Substitutions in a minibinder against an N-acetyltransferase domain

The target is an N-acetyltransferase domain-containing protein from Pseudomonadota.

Target sequence: MPIKEYIHGDGKDYQLWGNVGRLIVDPAVHKKLGVAVSSKEKDVWWVNMTEKSCTTGFASARPMQNGNLHLRYFYSADDNAMELKTLVMRSVRYAREHGHKQIYTNQPRDMVWLAKLGFKPIPKEKGIFIKWEMEL

Starting binder: DFKEELRKEFGLGEKDEDFLNELAAYAKRLKESQKKFNDDYEGETEEERQARIKKEVKELLKAYLAQQ

In silico complex, binder last:
Amino acid sequence: MPIKEYIHGDGKDYQLWGNVGRLIVDPAVHKKLGVAVSSKEKDVWWVNMTEKSCTTGFASARPMQNGNLHLRYFYSADDNAMELKTLVMRSVRYAREHGHKQIYTNQPRDMVWLAKLGFKPIPKEKGIFIKWEMEL
Amino acid sequence: DFKEELRKEFGLGEKDEDFLNELAAYAKRLKESQKKFNDDYEGETEEERQARIKKEVKELLKAYLAQQ
């Protein structure tokens, strides 16, 4: 199934919320991500679903005023490594196509597979989460 | 009470109570969420933040009702 792209506020929000709404409110999802999930107008979403329209994973990113794209979430219900990498790389492709200078994400410092995709960790002395960034 | 406001505005019944409780807990988690990245790149005030959270909850509720 191809990944479906939605932009919050572009007239298809009903479909977006129908596809991800139950996951957005789910405390198990928040625990896995380390943060509560939210959205704002102009946030872009990528949603992966089965043929029965069950959402298996999603990603979401926000265009920032400085021209960067903030990849805020990427999620897979089954922790499917291929699904996660596909969602992240879809966001990278979007950032390139829309002229963003950088894509970045705040993720655990031990999420080293991001480096294999081209993200560079920005060192921080404390906290579990660090900034991972890719110049585009 | 925001839950009672939602019950009245959307005509919710007993069958909707579990989801309404889940939405209220979600809104509370958003308010209390750990700050690990900057969500307010536009300088959002607390009043604007609370209004946005309420709006998001209502959109989620609309989507739930459309699937009933």

All structures and outcomes here are computed, not measured, so real binding may differ.

1. With p.Tyr26Ser, in the binder's second helix, predicted affinity falls sharply. Tyr26 lies against target Ile24, Val25 and His30 and hydrogen-bonds to the backbone of target Val37. With serine, the binder cannot be placed reliably. The ring probably anchors the helix, filling space and reaching a backbone partner as a short side chain cannot. The starting design remains the baseline.

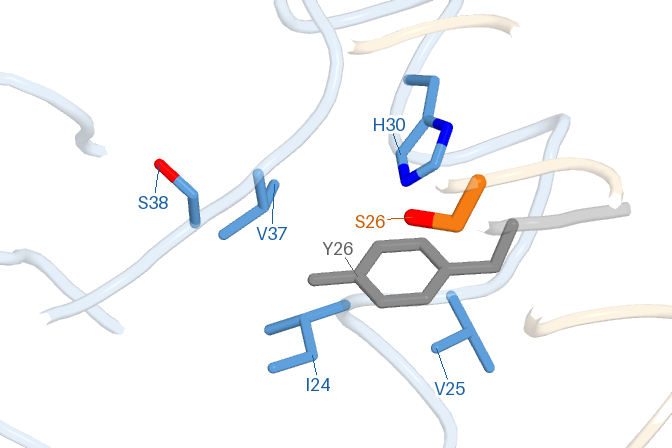
Position 26 in p.Tyr26Ser, with the old side chain gray, the new one orange, and target Ile24, Val25, His30 and Val37 blue. The close-ups each come from a single predicted structure, whose polar contacts are dashed; a bond that most other predictions lack is treated as absent in the text.

2. Together, p.Glu56Lys and p.Ala66Lys, in the third helix, score far below the baseline. Glu56 touches target Ser38 and hydrogen-bonds to the backbone of target Ser39, whereas Lys56 meets target Trp17 instead. Position 66 stays against target Tyr14. The binder also loses contacts with target Ala36, Glu41 and Arg62, suggesting a wider disturbance. Neither lysine can be blamed individually, and both are discarded.

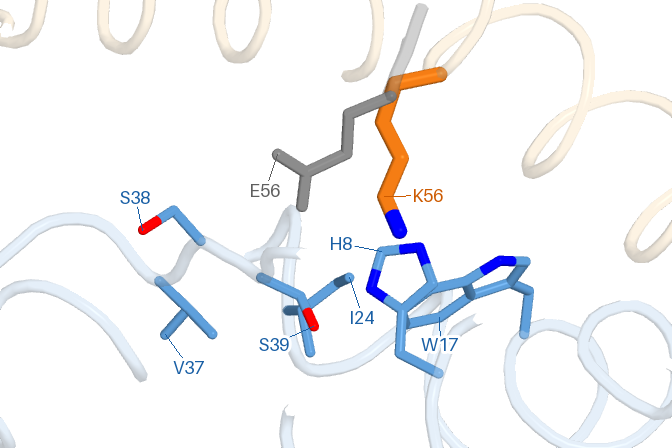
The p.Glu56Lys site with target Trp17, Ser38 and Ser39.

3. The third-helix substitution p.Ala63Val leaves computed binding about level. Alanine touches target Trp17, and valine also reaches target Tyr14. Binder Gln67, however, loses its hydrogen bond to the backbone of target Gly18. A little extra bulk seems tolerated without being useful, and Ala63 stays.

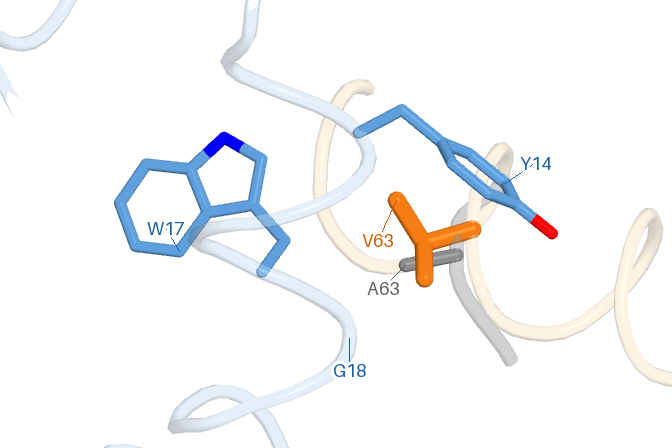
The p.Ala63Val site with target Tyr14, Trp17 and Gly18.

4. Combining p.Arg29Leu in the second helix with p.Glu42Asp in the following loop barely moves predicted affinity. Arg29 rests on target Pro27 and hydrogen-bonds to target His30 and the Val25 backbone. Leucine cannot form these bonds, but nestles against target His30 and Ala36, which may compensate. Glu42 only grazes target Gln65, and the shorter aspartate finds no lasting partner. Neither is kept.

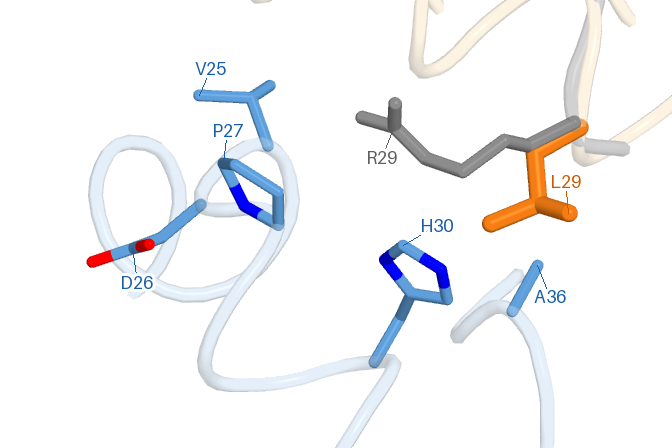
The p.Arg29Leu site with target Val25, Pro27, His30 and Ala36.

5. With p.Leu60Ile, in the third helix, predicted affinity rises. Leucine covers target Trp17 and Gly21, and isoleucine extends that coverage to target Ile24 and Val25. Binder Phe19 also gains target Val25, and binder Glu56 gains target Trp17. The two isomers are equally large, so branching closer to the backbone probably fits this hydrophobic patch better. This design becomes the baseline.

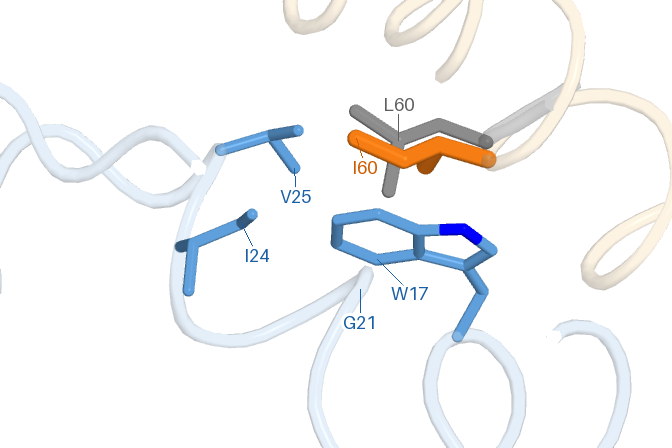
The p.Leu60Ile site with target Trp17, Gly21, Ile24 and Val25.

6. The loop substitution p.Tyr41Asp is superior by the score. In the baseline, Tyr41 hydrogen-bonds to target Ser38 and Arg62 and leans on target Lys40 and Arg62. Aspartate merely brushes that lysine, so its own contacts do not explain the gain. Binder Glu42 now hydrogen-bonds to the backbone of target Gln65, suggesting that the loop resettles, and negative charge may suit the basic surroundings. Asp41 joins Ile60 in the baseline.

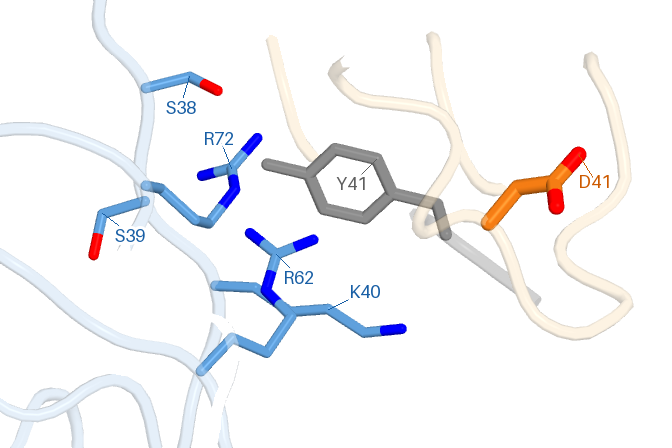
The p.Tyr41Asp site with target Ser38, Lys40 and Arg62.

7. After p.Asp16Phe, in the second helix, computed binding is essentially unchanged. Neither residue touches the target consistently, and the small rearrangements elsewhere bring no net benefit. An aromatic ring presumably offers little without a surface to bury it against. Asp16 is retained.

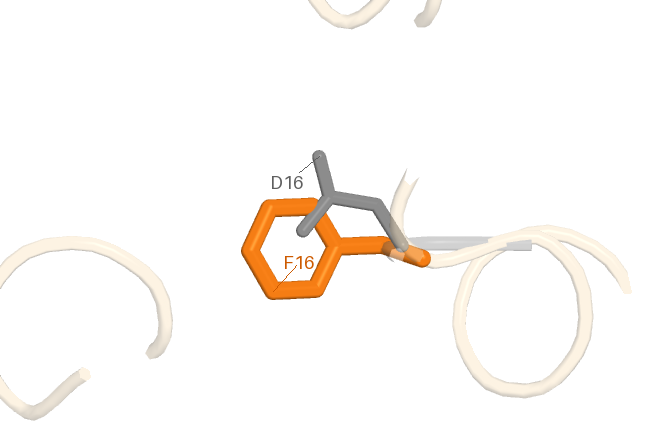
The p.Asp16Phe site, with no target residue close enough to draw.

8. The third-helix substitution p.Ala63Leu ranks worse. Leucine adds target Tyr14 and Gly18 to alanine's contact with target Trp17, but binder Tyr64 leaves target Arg22 and binder Gln67 loses its bond to target Gly18. Valine breaks that bond too, without penalty, so it is unlikely to be the whole cause. Leucine's wider, forked end may crowd the facing helix. The baseline stands.

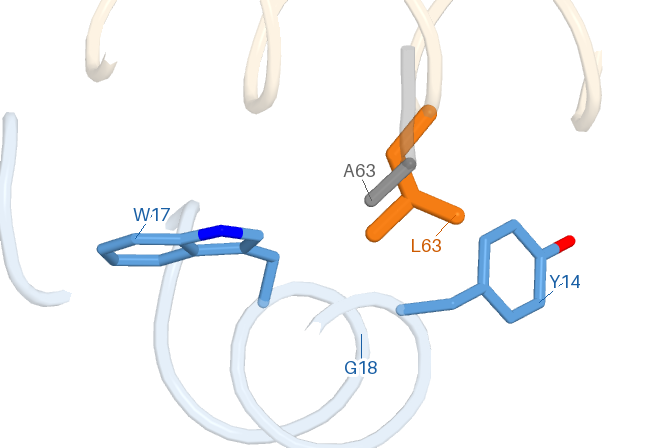
The p.Ala63Leu site with target Tyr14, Trp17 and Gly18.

9. With p.Lys55Gly, in the third helix, predicted affinity holds steady. Lysine forms a salt bridge with target Glu41, and glycine offers nothing in its place. The ion pair apparently contributes little, as is common when water competes for the charges. The substitution is not adopted.

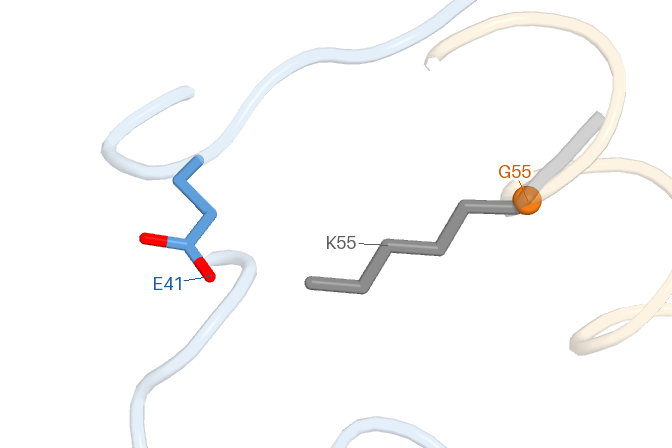
The p.Lys55Gly site with target Glu41.

10. When p.Glu22Trp in the second helix accompanies p.Asp40Val in the loop, computed binding goes down. Glu22 touches target Val25 near the like-charged target Asp26, while tryptophan spreads over both and target Pro27. Asp40 forms a salt bridge with target Arg72 and a hydrogen bond with target His70, whereas valine only skims target Arg62. Binder Asp39 takes over the salt bridge, but binder Glu42 loses target Met64 and Gln65. Disruption of this polar network is a plausible cause, although the substitutions are not tested separately. Both are dropped.

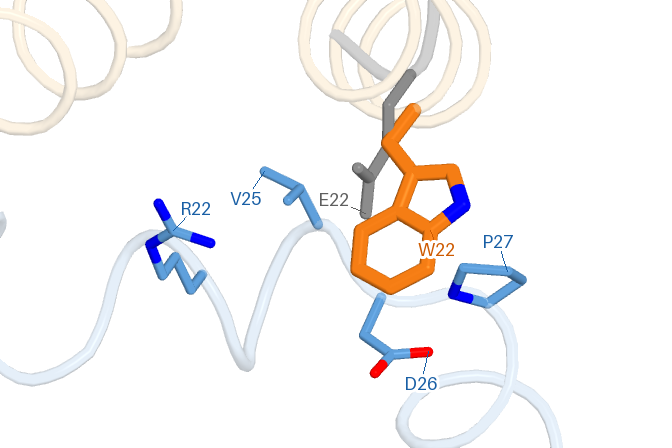
The p.Glu22Trp site with target Val25, Asp26 and Pro27.

11. The third-helix substitution p.Arg52Tyr is inferior by the score. Arg52 lies along target Lys40, close to the positive charge of target Arg62. Tyrosine removes that repulsion, keeps the lysine contact and hydrogen-bonds to the backbone of target Ser39, while binder Asp41 gains salt bridges. These changes look favorable and do not explain the decline, though binder Glu22 and Leu30 do lose target Val25 and Ser38, respectively. Arg52 stays.

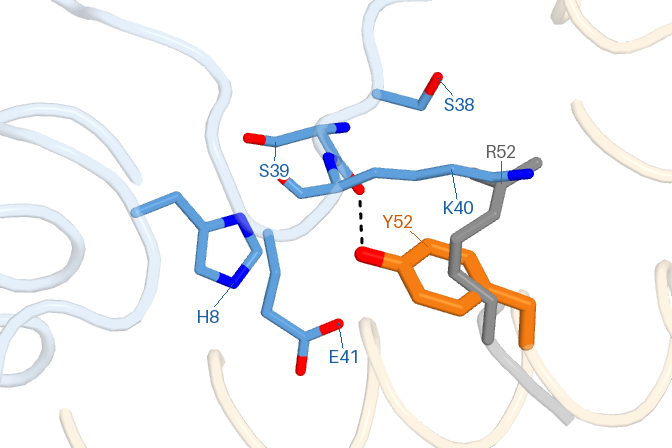
The p.Arg52Tyr site with target Ser39 and Lys40.

12. With p.Ala63Glu, in the third helix, the design ranks alongside the baseline. Like leucine, glutamate reaches beyond target Trp17 to Tyr14 and Gly18 and costs binder Gln67 its hydrogen bond. Size alone therefore seems insufficient to explain leucine's penalty, and the more flexible glutamate may turn its tip toward water. Alanine is kept.

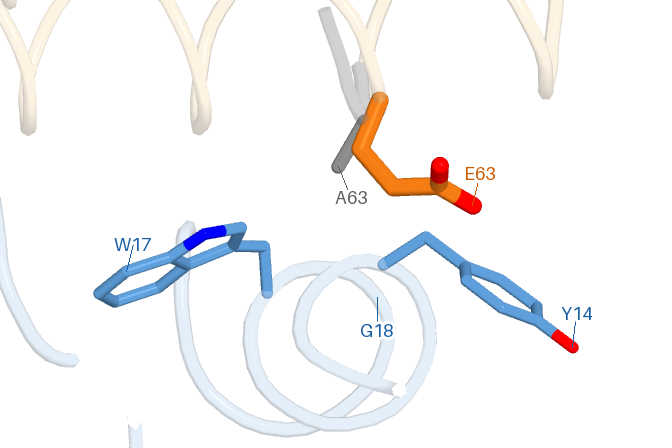
The p.Ala63Glu site with target Tyr14, Trp17 and Gly18.

13. The loop substitution p.Asn38Met makes no appreciable difference to predicted affinity. Neither the asparagine in this baseline nor the methionine holds a persistent target contact, so the longer, nonpolar side chain seems to find nothing to grip. The baseline is unchanged.

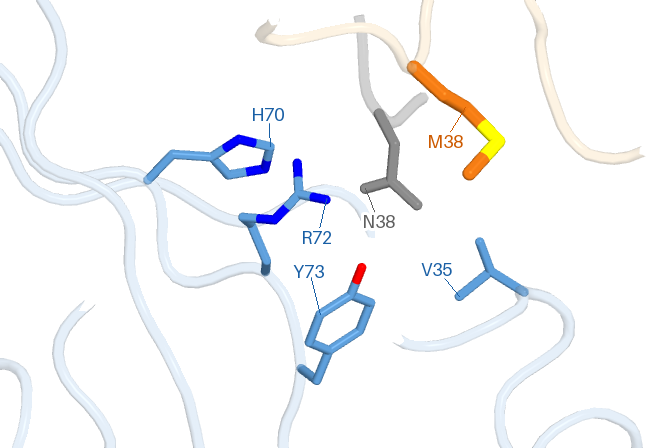
The p.Asn38Met site with target Val35, His70, Arg72 and Tyr73.

14. With p.Glu56Leu and p.Ala66Arg, both in the third helix, computed binding goes up. Leucine gives up glutamate's hydrogen bond to the backbone of target Ser39 but fits against target Trp17, Ser38 and Ser39, and binder Arg52 now bonds to that backbone. Arg66 reaches target Tyr14, which Ala66 no longer touches in the baseline. Binder Glu59 also gains a hydrogen bond to target His8. Given the result with two lysines, an uncharged residue beside the tryptophan may be what matters, but neither substitution is isolated. Both enter the baseline.

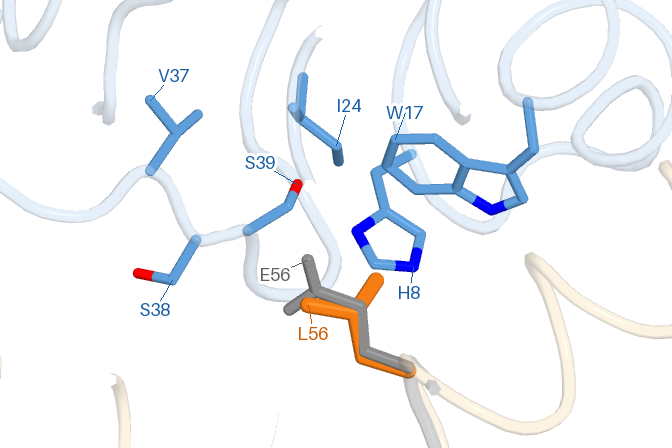
The p.Glu56Leu site with target Trp17, Ser38 and Ser39.

15. The third-helix substitution p.Glu59Asp scores about the same as the new baseline. Glutamate hydrogen-bonds to target His8 and Trp17. The shorter aspartate loses both bonds and remains near the like-charged target Asp13. Either these bonds are worth little, or contacts regained with target Ile24, His30 and Val35 offset them. Glu59 remains.

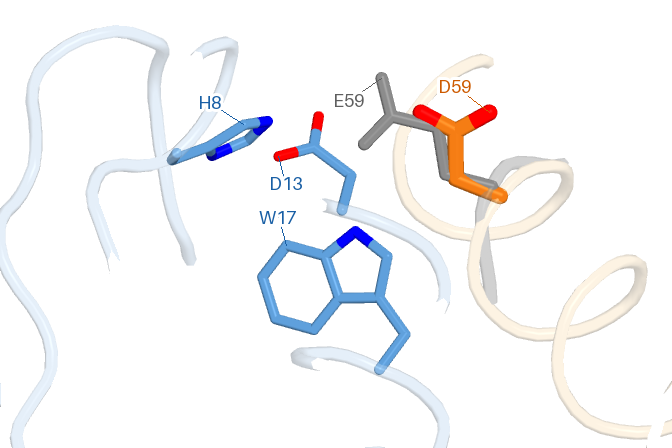
The p.Glu59Asp site with target His8, Asp13 and Trp17.

16. After p.Glu42His, in the loop, predicted affinity is much as before. Glutamate touches target Met64 and Gln65 and hydrogen-bonds to the latter's backbone, while histidine keeps no regular contact. These interactions appear dispensable, which also makes them a doubtful explanation for trials 6 and 10. Histidine is not carried forward.

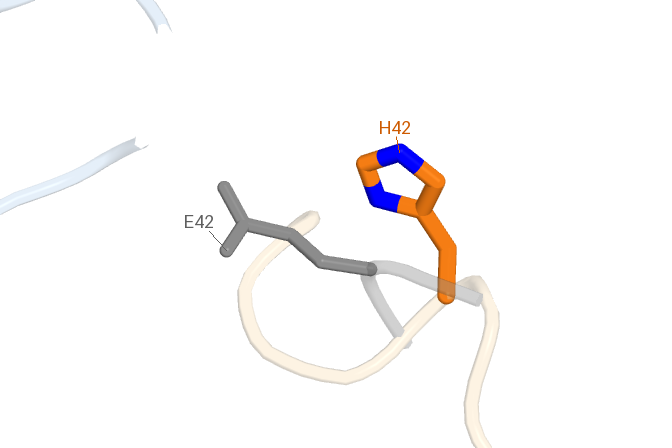
The p.Glu42His site, with the old binder laid onto the new pose and no target residue close enough to draw.

17. Pairing p.Arg29Ser in the second helix with p.Asn38Asp in the loop leaves the ranking about even. Serine loses arginine's hydrogen bonds to target Val25 and His30, making only glancing contact with target His30 and Ala36. In this baseline Asn38 touches target His70 and Arg72 and bonds to the arginine through its own backbone, but Asp38 disengages. As in trial 4, Arg29 looks replaceable. Neither substitution is retained.

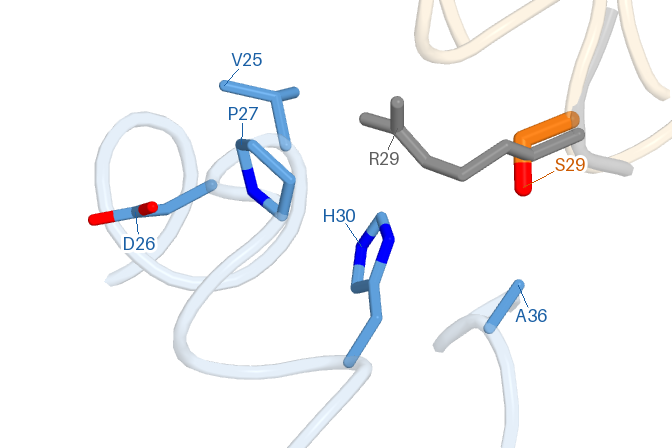
The p.Arg29Ser site with target Val25, Pro27, His30 and Ala36.

18. With p.Asn38Asp in the loop and p.Arg66His in the third helix, computed binding shows little change. Asp38 again loses asparagine's contacts with target His70 and Arg72, while histidine preserves arginine's contact with target Tyr14. Position 66 may need only to reach that ring, without a full positive charge. The baseline is kept.

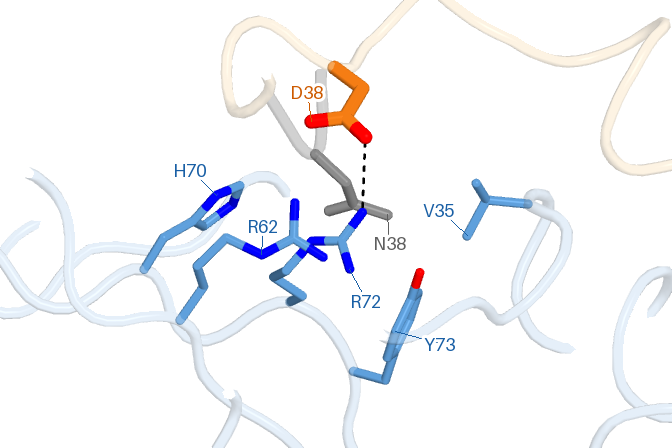
The p.Asn38Asp site with target Arg62, His70 and Arg72.

The best design overall comes from trial 14 and carries p.Tyr41Asp, p.Glu56Leu, p.Leu60Ile and p.Ala66Arg. It ranks far above the starting design, and its interface is modelled with confidence.

Final binder: DFKEELRKEFGLGEKDEDFLNELAAYAKRLKESQKKFNDDDEGETEEERQARIKKLVKEILKAYLRQQ

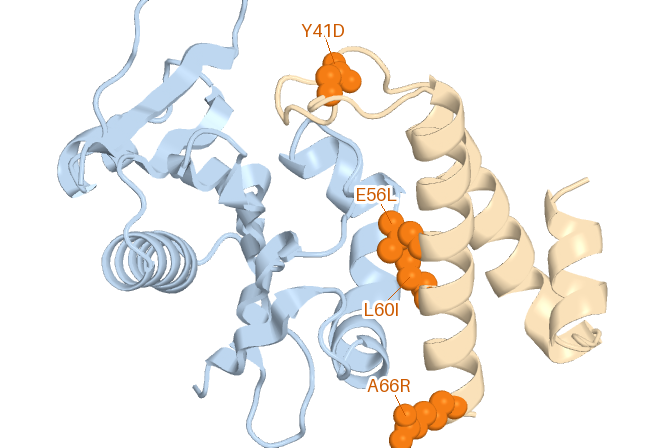
The final complex, with the target pale blue, the binder pale orange, and side chains that differ from the start as orange spheres.

The predictions favor a binder built around the target's hydrophobic surface at Trp17, Gly21, Ile24 and Val25. Binder position 60 does better with isoleucine than leucine, and position 26 favors tyrosine, whose ring meets target Val25 and His30 while its hydroxyl can reach the target Val37 backbone. Leucine at binder position 56, against target Trp17, is favored together with arginine at 66, against target Tyr14. Alanine suffices at 63.

Near the target's basic Lys40, Arg62 and Arg72, the predictions favor an acidic binder loop, with aspartate at 41 and, less certainly, at 40. The polar contacts of binder positions 29, 38, 42, 55 and 59 appear negotiable. The changes to avoid in the binder are serine at 26, leucine at 63, tyrosine at 52, paired lysines at 56 and 66, and tryptophan at 22 combined with valine at 40.